# Mutating a minibinder against an HD/PDEase domain-containing protein

The target is an HD/PDEase domain-containing protein from Planctomycetota.

Target sequence: MEYDRLRKEIAFAAARLLACRQCSTYPQARWTAARAITRSHLPPEALPTDLEIRMALDQQVAADSRLHAADQTRPDQRWQYFLSLLLPLEKVVQDRDSHPEGDVLYHSLQVFELARERCPWDEDLLLAALLHDVGKGIDPRDHVNTGLAVLRGRVSERVLWLIENHGLAQRVLDGTAGARARRRLGTADDAESLDLLAACDREGRLPGRKVCSPEDALRFLQDLESENSD

Starting binder sequence: MSEDERDEERLRRLRRALLESRPEDFPEAARELEEAGQRHIERLRAAGDDERADDVVDGVVALIAIQANVLAAEQ

This is the structural model for those sequences.
């Protein structure tokens, strides 16, 4: 109570410093914001936690997004949910040797576009391509299971199967999977789609390639769903 | 089991509980995840593992926002 207003003020200022890239870490942003607001010594309970700073950053980004979307039709709930899974991926950077393209969102959009070039009619394959890494924004150390958990009930069982097996399919393409795994995936009913997803996932790693926005990808999928329902 | 491994297992359990929460359970599930997340973040920063700490920060906030949106839409 005594420090609640001050702690929120520091969190908001720290979030602004991170958003404009004047600071690159939560501790740096916290200290810089605190010193800008007061010269007095602050006890630990007067300083925002990393989680409080990150929540302030999300509120700031959400407000900016609503201003930019004011001239557009509102997305339906399904599209909004998938967008909420995708946007955090922009901040997830991967190993530069295996992912020279950079962040996970950019990678996901490349995979989506490659899959769309080959199978523009296949909504499930395109959803799998776009969403296969969403768990990396929540728990990168267990990203497949986390992704399946947030997608279950929101996509078909076919999409879930493709995402669940895409890692093993990559190992088959790379030659690091055993013969038993190759045979199992090669004889699966949807083996052709899985092979295509794995190929797109491997190829979707080009630095500097132009990609559509996540909003445009989801709009394409929403339009495709409408066409399928007549 | 190391403290790090205990924290990771606790976080995985609390994430699943949050995703399965009903509207009446969500505030407590979110608070428990925040508290466990904050302890793990502080431990990681004290050990100098700022990259993992940032991952935990981002993941906790993302998941809470995701589930809040799910529950609001189901009202």
């Amino acid at each position: 109570m005594e420090y609640d207003r001050l702690r929120k003020e520091i969190a908001f200022a720290a979030a602004r410093l991170l958003a404009c890239r004047q600071c690159s870490t939560y501790p740096q942003a916290r200290w810089t914001a605190a010193r800008a607001i007061t010269r007095s010594h602050l006890p630990p309970e007067a300083l925002p936690t990393d989680l409080e700073i990150r929540m302030a950053l999300d509120q700031q980004v959400a407000a900016d997004s609503r201003l930019h979307a004011a001239d557009q039709t509102r997305p339906d709930q399904r599209w909004q949910y998938f967008l909420s899974l995708l946007l955090p991926l922009e901040k997830v950077v991967q190993d530069r040797d295996s992912h020279p393209e950079g962040d996970v969102l950019y990678h996901s959009l490349q995979v989506f576009e490659l899959a769309r070039e080959r199978c523009p009619w296949d909504e499930d394959l395109l959803l799998a391509a776009l969403l296969h890494d969403v768990g990396k924004g929540i728990d990168p150390r267990d990203h497949v299971n986390t992704g399946l958990a947030v997608l279950r009930g929101r996509v078909s069982e076919r999409v879930l199967w493709l995402i669940e097996n895409h890692g093993l399919a990559q190992r088959v393409l790379d030659g690091t999977a055993g013969a038993r795994a190759r045979r199992r995936l090669g004889t699966a009913d949807d083996a052709e789609s899985l092979d295509l997803l794995a190929a797109c996932d491997r190829e979707g790693r080009l630095p500097g390639r132009k990609v559509c926005s996540p909003e445009d990808a989801l709009r394409f999928l929403q339009d495709l769903e409408s066409e399928n329902s007549d | 089991m190391s403290e790090d491994e205990r924290d990771e297992e606790r976080l995985r359990r609390l994430r699943r509980a949050l995703l399965e929460s009903r509207p009446e359970d969500f505030p407590e599930a979110a608070r428990e995840l925040e508290e466990a997340g904050q302890r793990h973040i502080e431990r990681l920063r004290a050990a100098g593992d700022d990259e993992r700490a940032d991952d935990v920060v981002d993941g906790v906030v993302a998941l809470i926002a995701i589930q809040a949106n799910v529950l609001a839409a189901e009202q």

All structures and binding outcomes described here are computed, and none has been measured.

## Gln38→Trp

What does Gln38→Trp do in the binder's second helix?

Predicted binding is reduced, so the starting design stays. Neither version can be placed on the target with confidence, which leaves no reliable contacts to explain the difference.

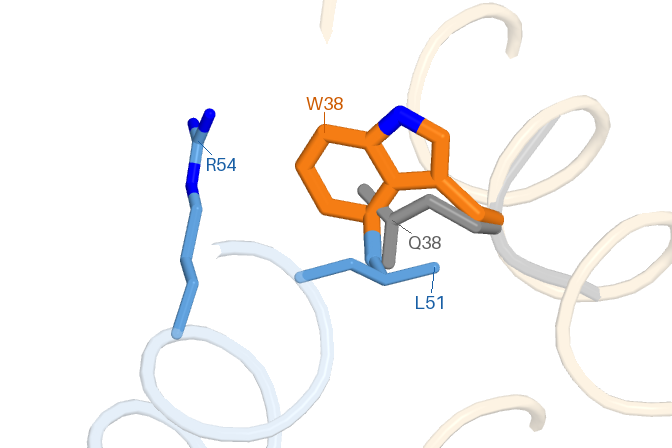
Gln38→Trp near target Leu51 and Arg54, with the old binder laid onto the new pose, the old side chain gray, the new one orange and target residues blue. Here and below, any dashes link polar atoms that lie close in one sampled model; a bond that most other predictions lack is treated as absent in the text.

## Arg45→Ile

How does Arg45→Ile fare, further along the same helix?

It is inferior to the starting design by the score and is dropped. A charged side chain becomes hydrophobic, but with both poses uncertain, the loss cannot be traced to a contact.

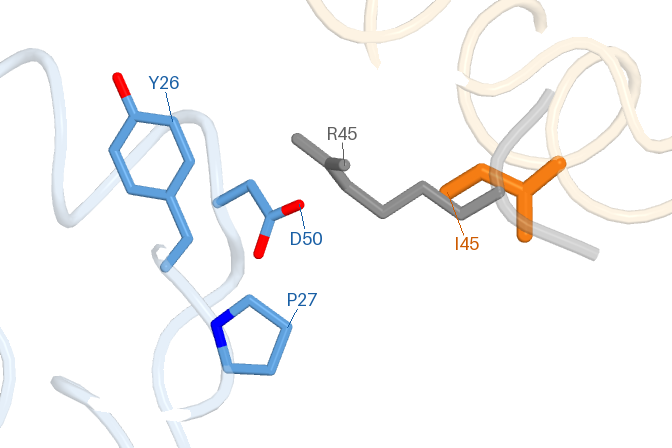
Arg45→Ile beside target Tyr26, Pro27 and Asp50.

## Glu34→His

What happens when Glu34→His replaces an acid in helix 2 with an aromatic ring?

The predicted effect is positive, and this becomes the best design so far. The binder now has a credible pose, with His34 resting against target Leu51. A largely neutral ring probably suits that hydrophobic neighbor better than a carboxylate, which is costly to shield from water.

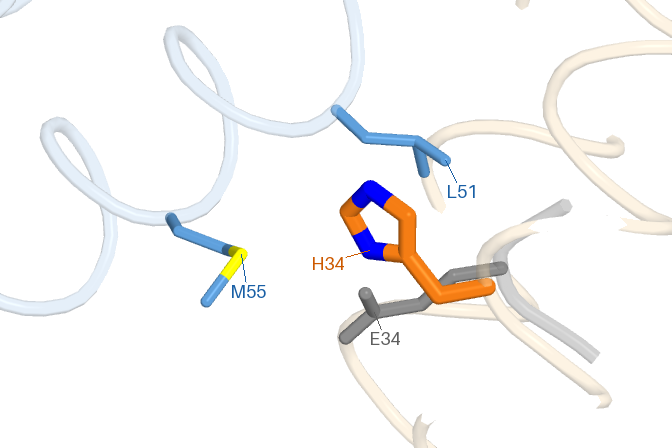
Glu34→His with target Leu51 and Met55.

## Arg45→Leu

With His34 carried forward, what comes of Arg45→Leu in helix 2?

Predicted affinity falls, and arginine stays. In the best design so far, Arg45 lies against target Pro27 and forms a salt bridge with target Asp50. With leucine, the pose becomes uncertain. Neither leucine nor the earlier isoleucine can pair with an acid, which suggests that the charge matters here.

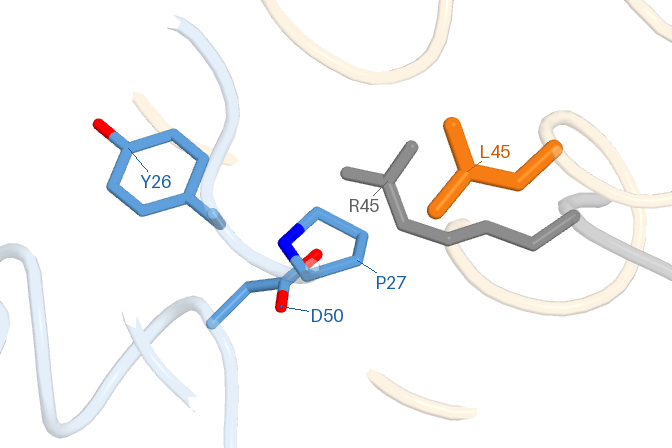
Arg45→Leu beside target Tyr26, Pro27 and Asp50.

## Ile66→Arg

How does the design respond to Ile66→Arg in helix 3?

The modelled interaction gets weaker, and the mutation is discarded. Ile66 sits against target Tyr81 and Leu85, while the arginine variant has no dependable placement. The likely cause is a charge introduced where the target offers mostly nonpolar surface.

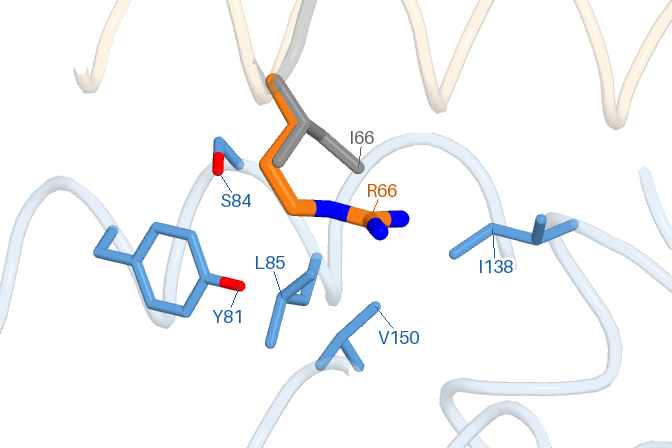
Ile66→Arg, with the variant laid onto the earlier design's pose, among target Tyr81, Ser84, Leu85, Ile138 and Val150.

## Asn69→His

What is the effect of Asn69→His, a turn further along helix 3?

The predicted effect is negative, so asparagine remains. Asn69 has no consistent partner on the target, yet histidine leaves the pose in doubt. The contacts do not explain this result.

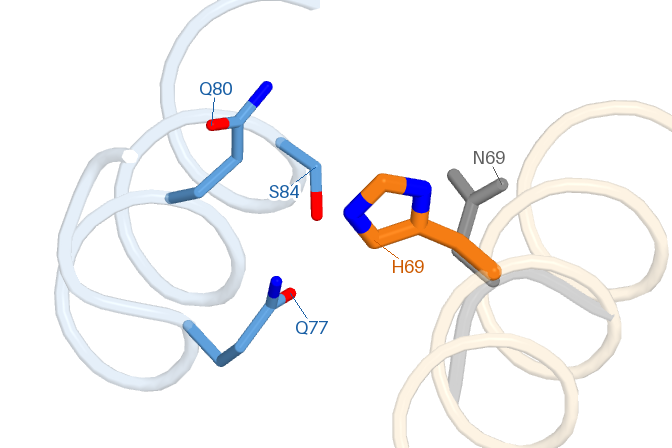
Asn69→His near target Gln77, Gln80 and Ser84.

## Leu63→Ile

What follows when Leu63→Ile exchanges one isomer for another in helix 3?

Predicted binding is reduced, and leucine is kept. Leu63 contacts target Ile138, whereas the variant cannot be positioned reliably. The two side chains have the same size and similar hydrophobicity, so shape is the probable issue: isoleucine branches closer to the backbone and may not reach the same surface.

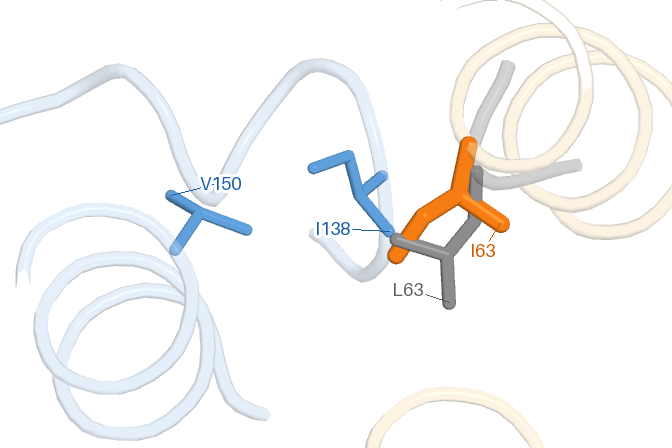
Leu63→Ile with target Ile138 and Val150.

## Asp55→Ile

How does Asp55→Ile, early in helix 3, compare with the best design so far?

By the score it is inferior, and it is set aside. Asp55 lies against Pro140 in a target loop, and with isoleucine no clear binding mode emerges. This position may prefer a polar side chain even though its partner is a proline.

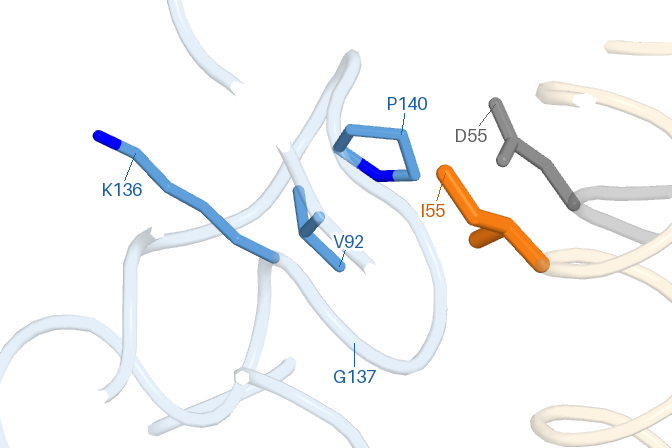
Asp55→Ile near target Val92, Lys136, Gly137 and Pro140.

## Glu8→Leu

What does Glu8→Leu do in the binder's first helix?

Predicted affinity falls sharply, so glutamate stays. Glu8 forms a salt bridge with target Arg141, although it also sits near the like charge of target Asp139. Leucine removes the charge, and the pose is no longer trustworthy. The attraction appears to be worth more than any relief from repulsion.

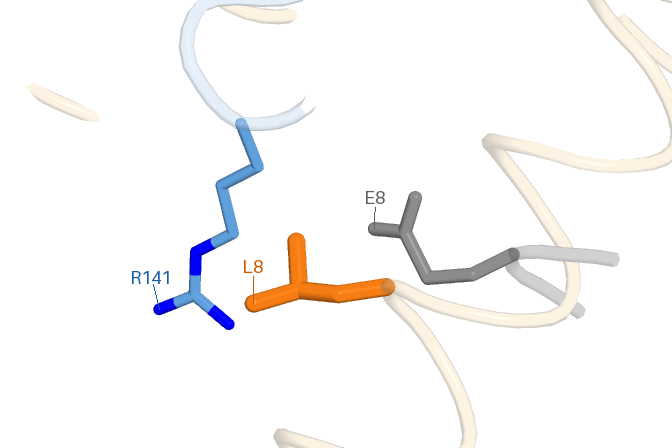
Glu8→Leu with target Arg141.

## Val70→Lys

What comes of Val70→Lys, near the end of helix 3?

Predicted binding is about unchanged, and the mutation is not carried forward. Lysine keeps valine's contact with target Tyr81 and also reaches target Arg154. Elsewhere, binder Ile66 gains a contact with target Ile138, and binder Glu74 a salt bridge with target Arg154. The cost of bringing lysine near a positive arginine may offset these additions.

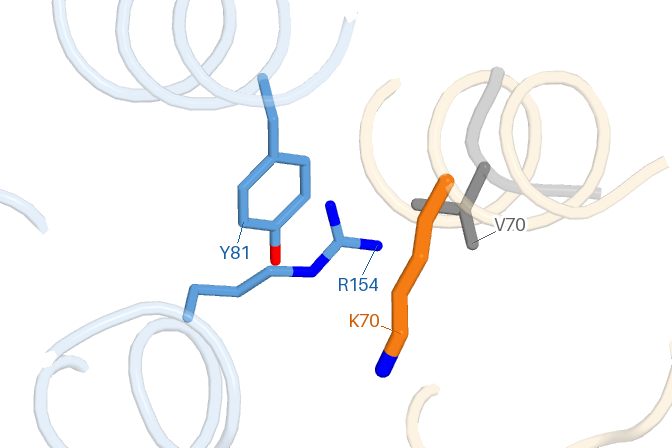
Val70→Lys with target Tyr81 and Arg154.

## Arg15→Met

How does Arg15→Met in helix 1 turn out?

The modelled interaction gets much weaker, and arginine is retained. Arg15 both presses against target Asp139 and forms a salt bridge with it, while the methionine variant lacks a convincing pose. Methionine is long and flexible but neutral. Together with Glu8→Leu, this round suggests that charge pairing with this target loop helps anchor the binder.

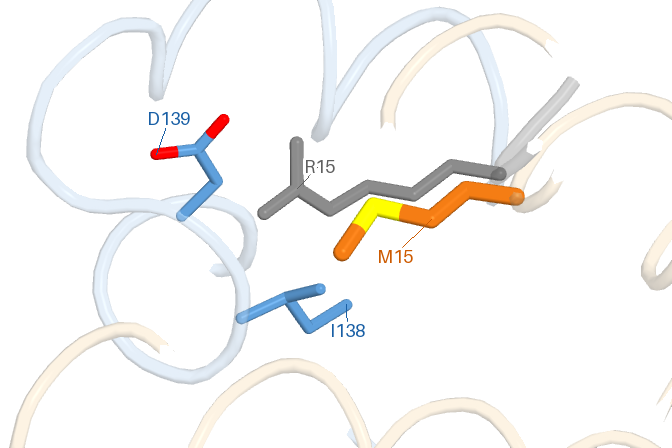
Arg15→Met beside target Ile138 and Asp139.

## Asp58→Ile

What happens with Asp58→Ile in the binder's third helix?

The mutation has a negative predicted effect and is dropped. Binder Asp58 makes a hydrogen bond to target Tyr26 and lies against target Arg54, forming a salt bridge. Isoleucine can make neither polar interaction, which plausibly explains why its pose is uncertain.

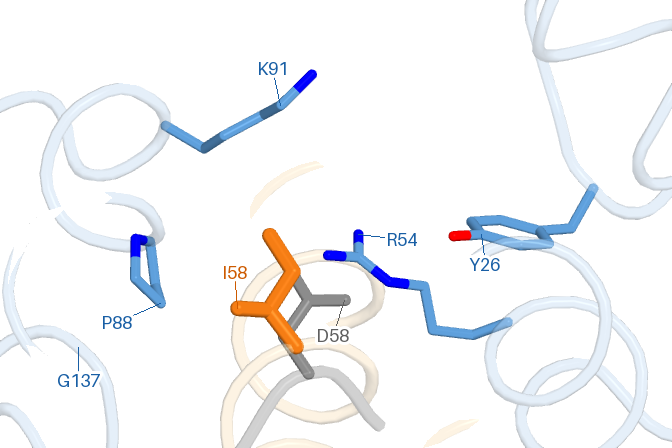
Binder Asp58→Ile among target Tyr26, Arg54, Pro88, Lys91 and Gly137.

## Val61→Ala

What is the result of Val61→Ala, in the middle of helix 3?

Predicted affinity rises, and Ala61 joins His34 in the best design so far. Valine touches target Arg54 and Met55, while alanine touches only Arg54, so added contact is not the explanation. The smaller side chain may let the helix settle more comfortably against the target, and alanine's greater preference for helices could also help.

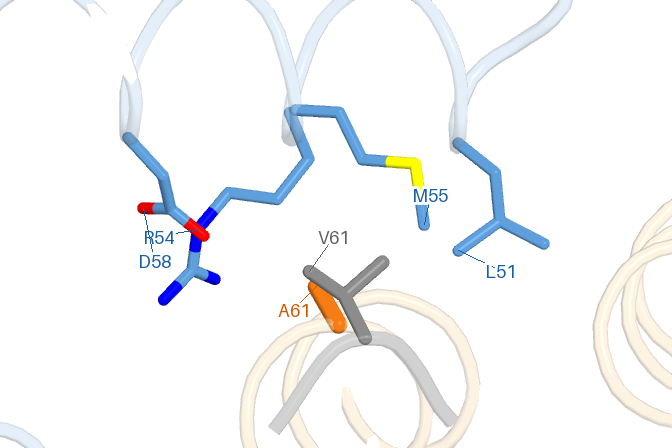
Val61→Ala facing target Leu51, Arg54, Met55 and Asp58.

## Val70→Ile

With Ala61 in place, how does Val70→Ile fare late in helix 3?

It is far inferior by the score, so valine stays. Both side chains rest against target Tyr81, and the contacts do not account for so large a loss. Length alone is an unlikely cause, since lysine is tolerated in an earlier round, though that design lacks Ala61. Perhaps stiff, branched bulk is harder to accommodate than a flexible chain.

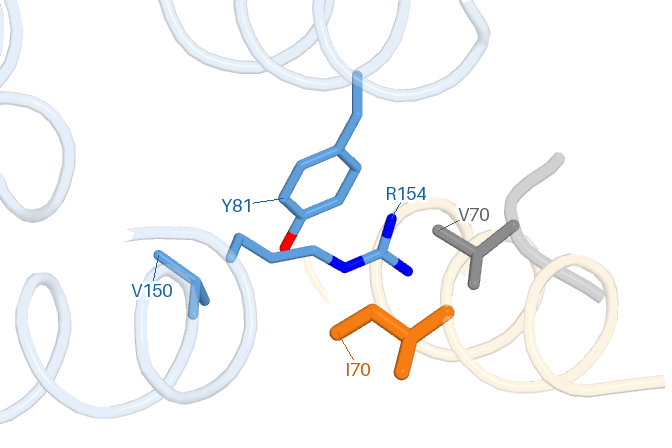
Val70→Ile with target Tyr81, Val150 and Arg154.

## Gly59→Ile

What follows when Gly59→Ile adds a side chain to helix 3?

Predicted binding is greatly reduced, and glycine is kept. Gly59 only grazes target Gly137 and Ile138, and the isoleucine variant cannot be placed with any certainty. The helix probably passes too close to this loop to leave room for a branched side chain.

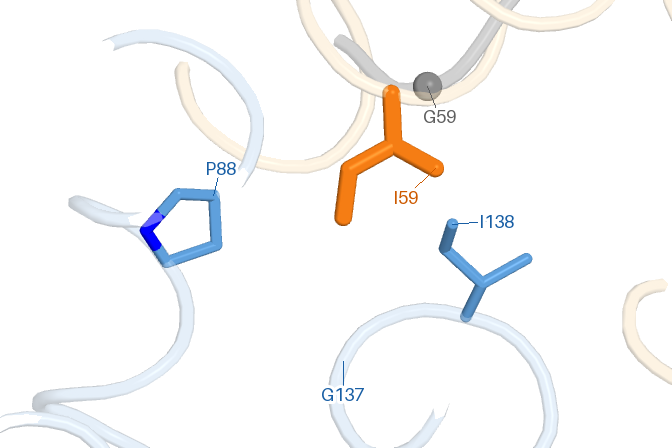
Gly59→Ile near target Pro88, Gly137 and Ile138.

## Ala62→Asn

What follows when Ala62→Asn adds an amide one turn further on?

The modelled interaction gets much stronger, and Asn62 is carried forward. Alanine makes only glancing contact with target Gly137. Asparagine hydrogen-bonds to that residue's backbone and to target Arg54, and it also fits against target Pro88. Its short amide seems to have the reach and chemistry to link a target helix and a target loop.

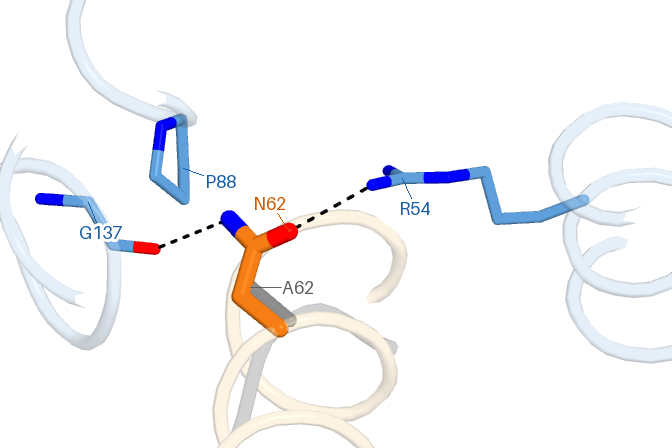
Ala62→Asn with target Arg54, Pro88 and Gly137.

## Asp55→Gln

How does the design carrying Asn62 respond to Asp55→Gln in helix 3?

Predicted binding is improved, giving a new best design so far. Glutamine keeps the contact with target Pro140. Elsewhere, binder Arg52 gains a salt bridge with target Asp139, and the bridge from binder Glu8 to target Arg141, seen in an earlier design, returns. Unlike isoleucine, glutamine removes the charge while staying polar, which may help the neighboring charges pair up.

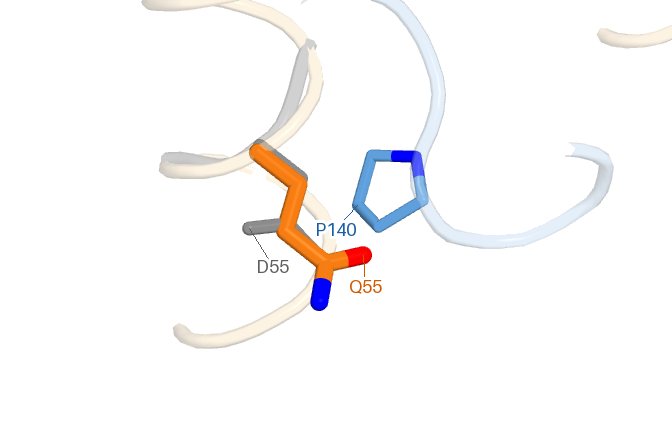
Asp55→Gln beside target Pro140.

## Asp58→Asn

What does Asp58→Asn do by turning an acid into an amide in the binder's third helix?

Predicted affinity holds about level, so aspartate is retained. The salt bridge with target Arg54 becomes a hydrogen bond to the same residue. Given the earlier loss with isoleucine, this position appears to need a polar group more than a full negative charge.

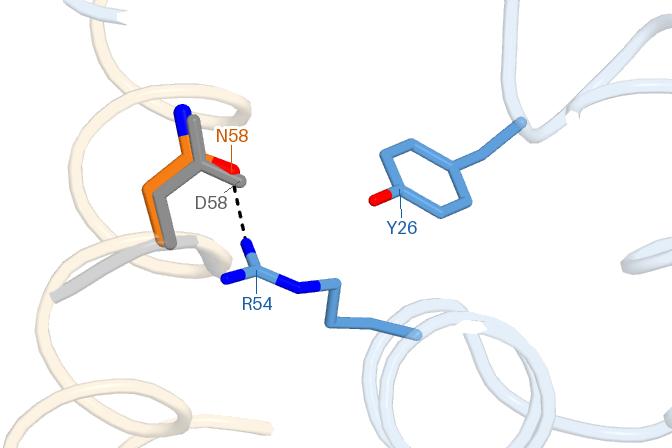
Binder Asp58→Asn with target Tyr26 and Arg54.

## Glu34→His, Asp55→Gln, Val61→Ala and Ala62→Asn together

Which design is the best overall?

It carries these four mutations, is far superior to the starting design by the score, and has a confidently predicted interface.

Final binder sequence: MSEDERDEERLRRLRRALLESRPEDFPEAARELHEAGQRHIERLRAAGDDERADQVVDGVANLIAIQANVLAAEQ

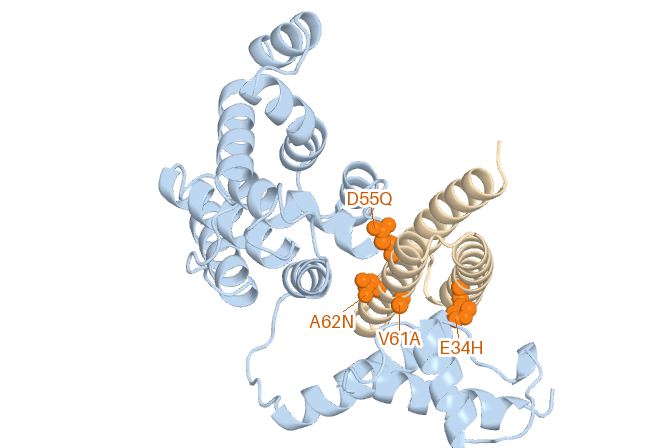
The whole final complex, with the target pale blue, the binder pale orange and the side chains that differ from the start as orange spheres.

What does this target want from a binder?

The predictions favor an interface built around helix 3, with small or polar residues at its center. Binder Asn62 supplies an amide for target Arg54 and the Gly137 backbone, while binder position 58 can meet that arginine with either aspartate or asparagine. Glycine at 59 and alanine at 61 are preferred to the branched residues tried, and glutamine suits position 55 beside target Pro140. Further along, the contacts are hydrophobic: binder Leu63 with target Ile138, and binder Ile66 and Val70 with the surface around target Tyr81.

On the other helices, the predictions favor complementary charges, pairing binder Glu8, Arg15 and Arg45 with target Arg141, Asp139 and Asp50, respectively. They also favor histidine over glutamate at binder position 34, against target Leu51.

They disfavor hydrophobic replacements at binder positions 8, 15, 45, 55 and 58, arginine at 66, and isoleucine at 59, 63 or 70. Tryptophan at 38 and histidine at 69 also lower predicted affinity, for unclear reasons. Overall, the predictions reward a close fit and well-placed polar groups over added hydrophobic bulk.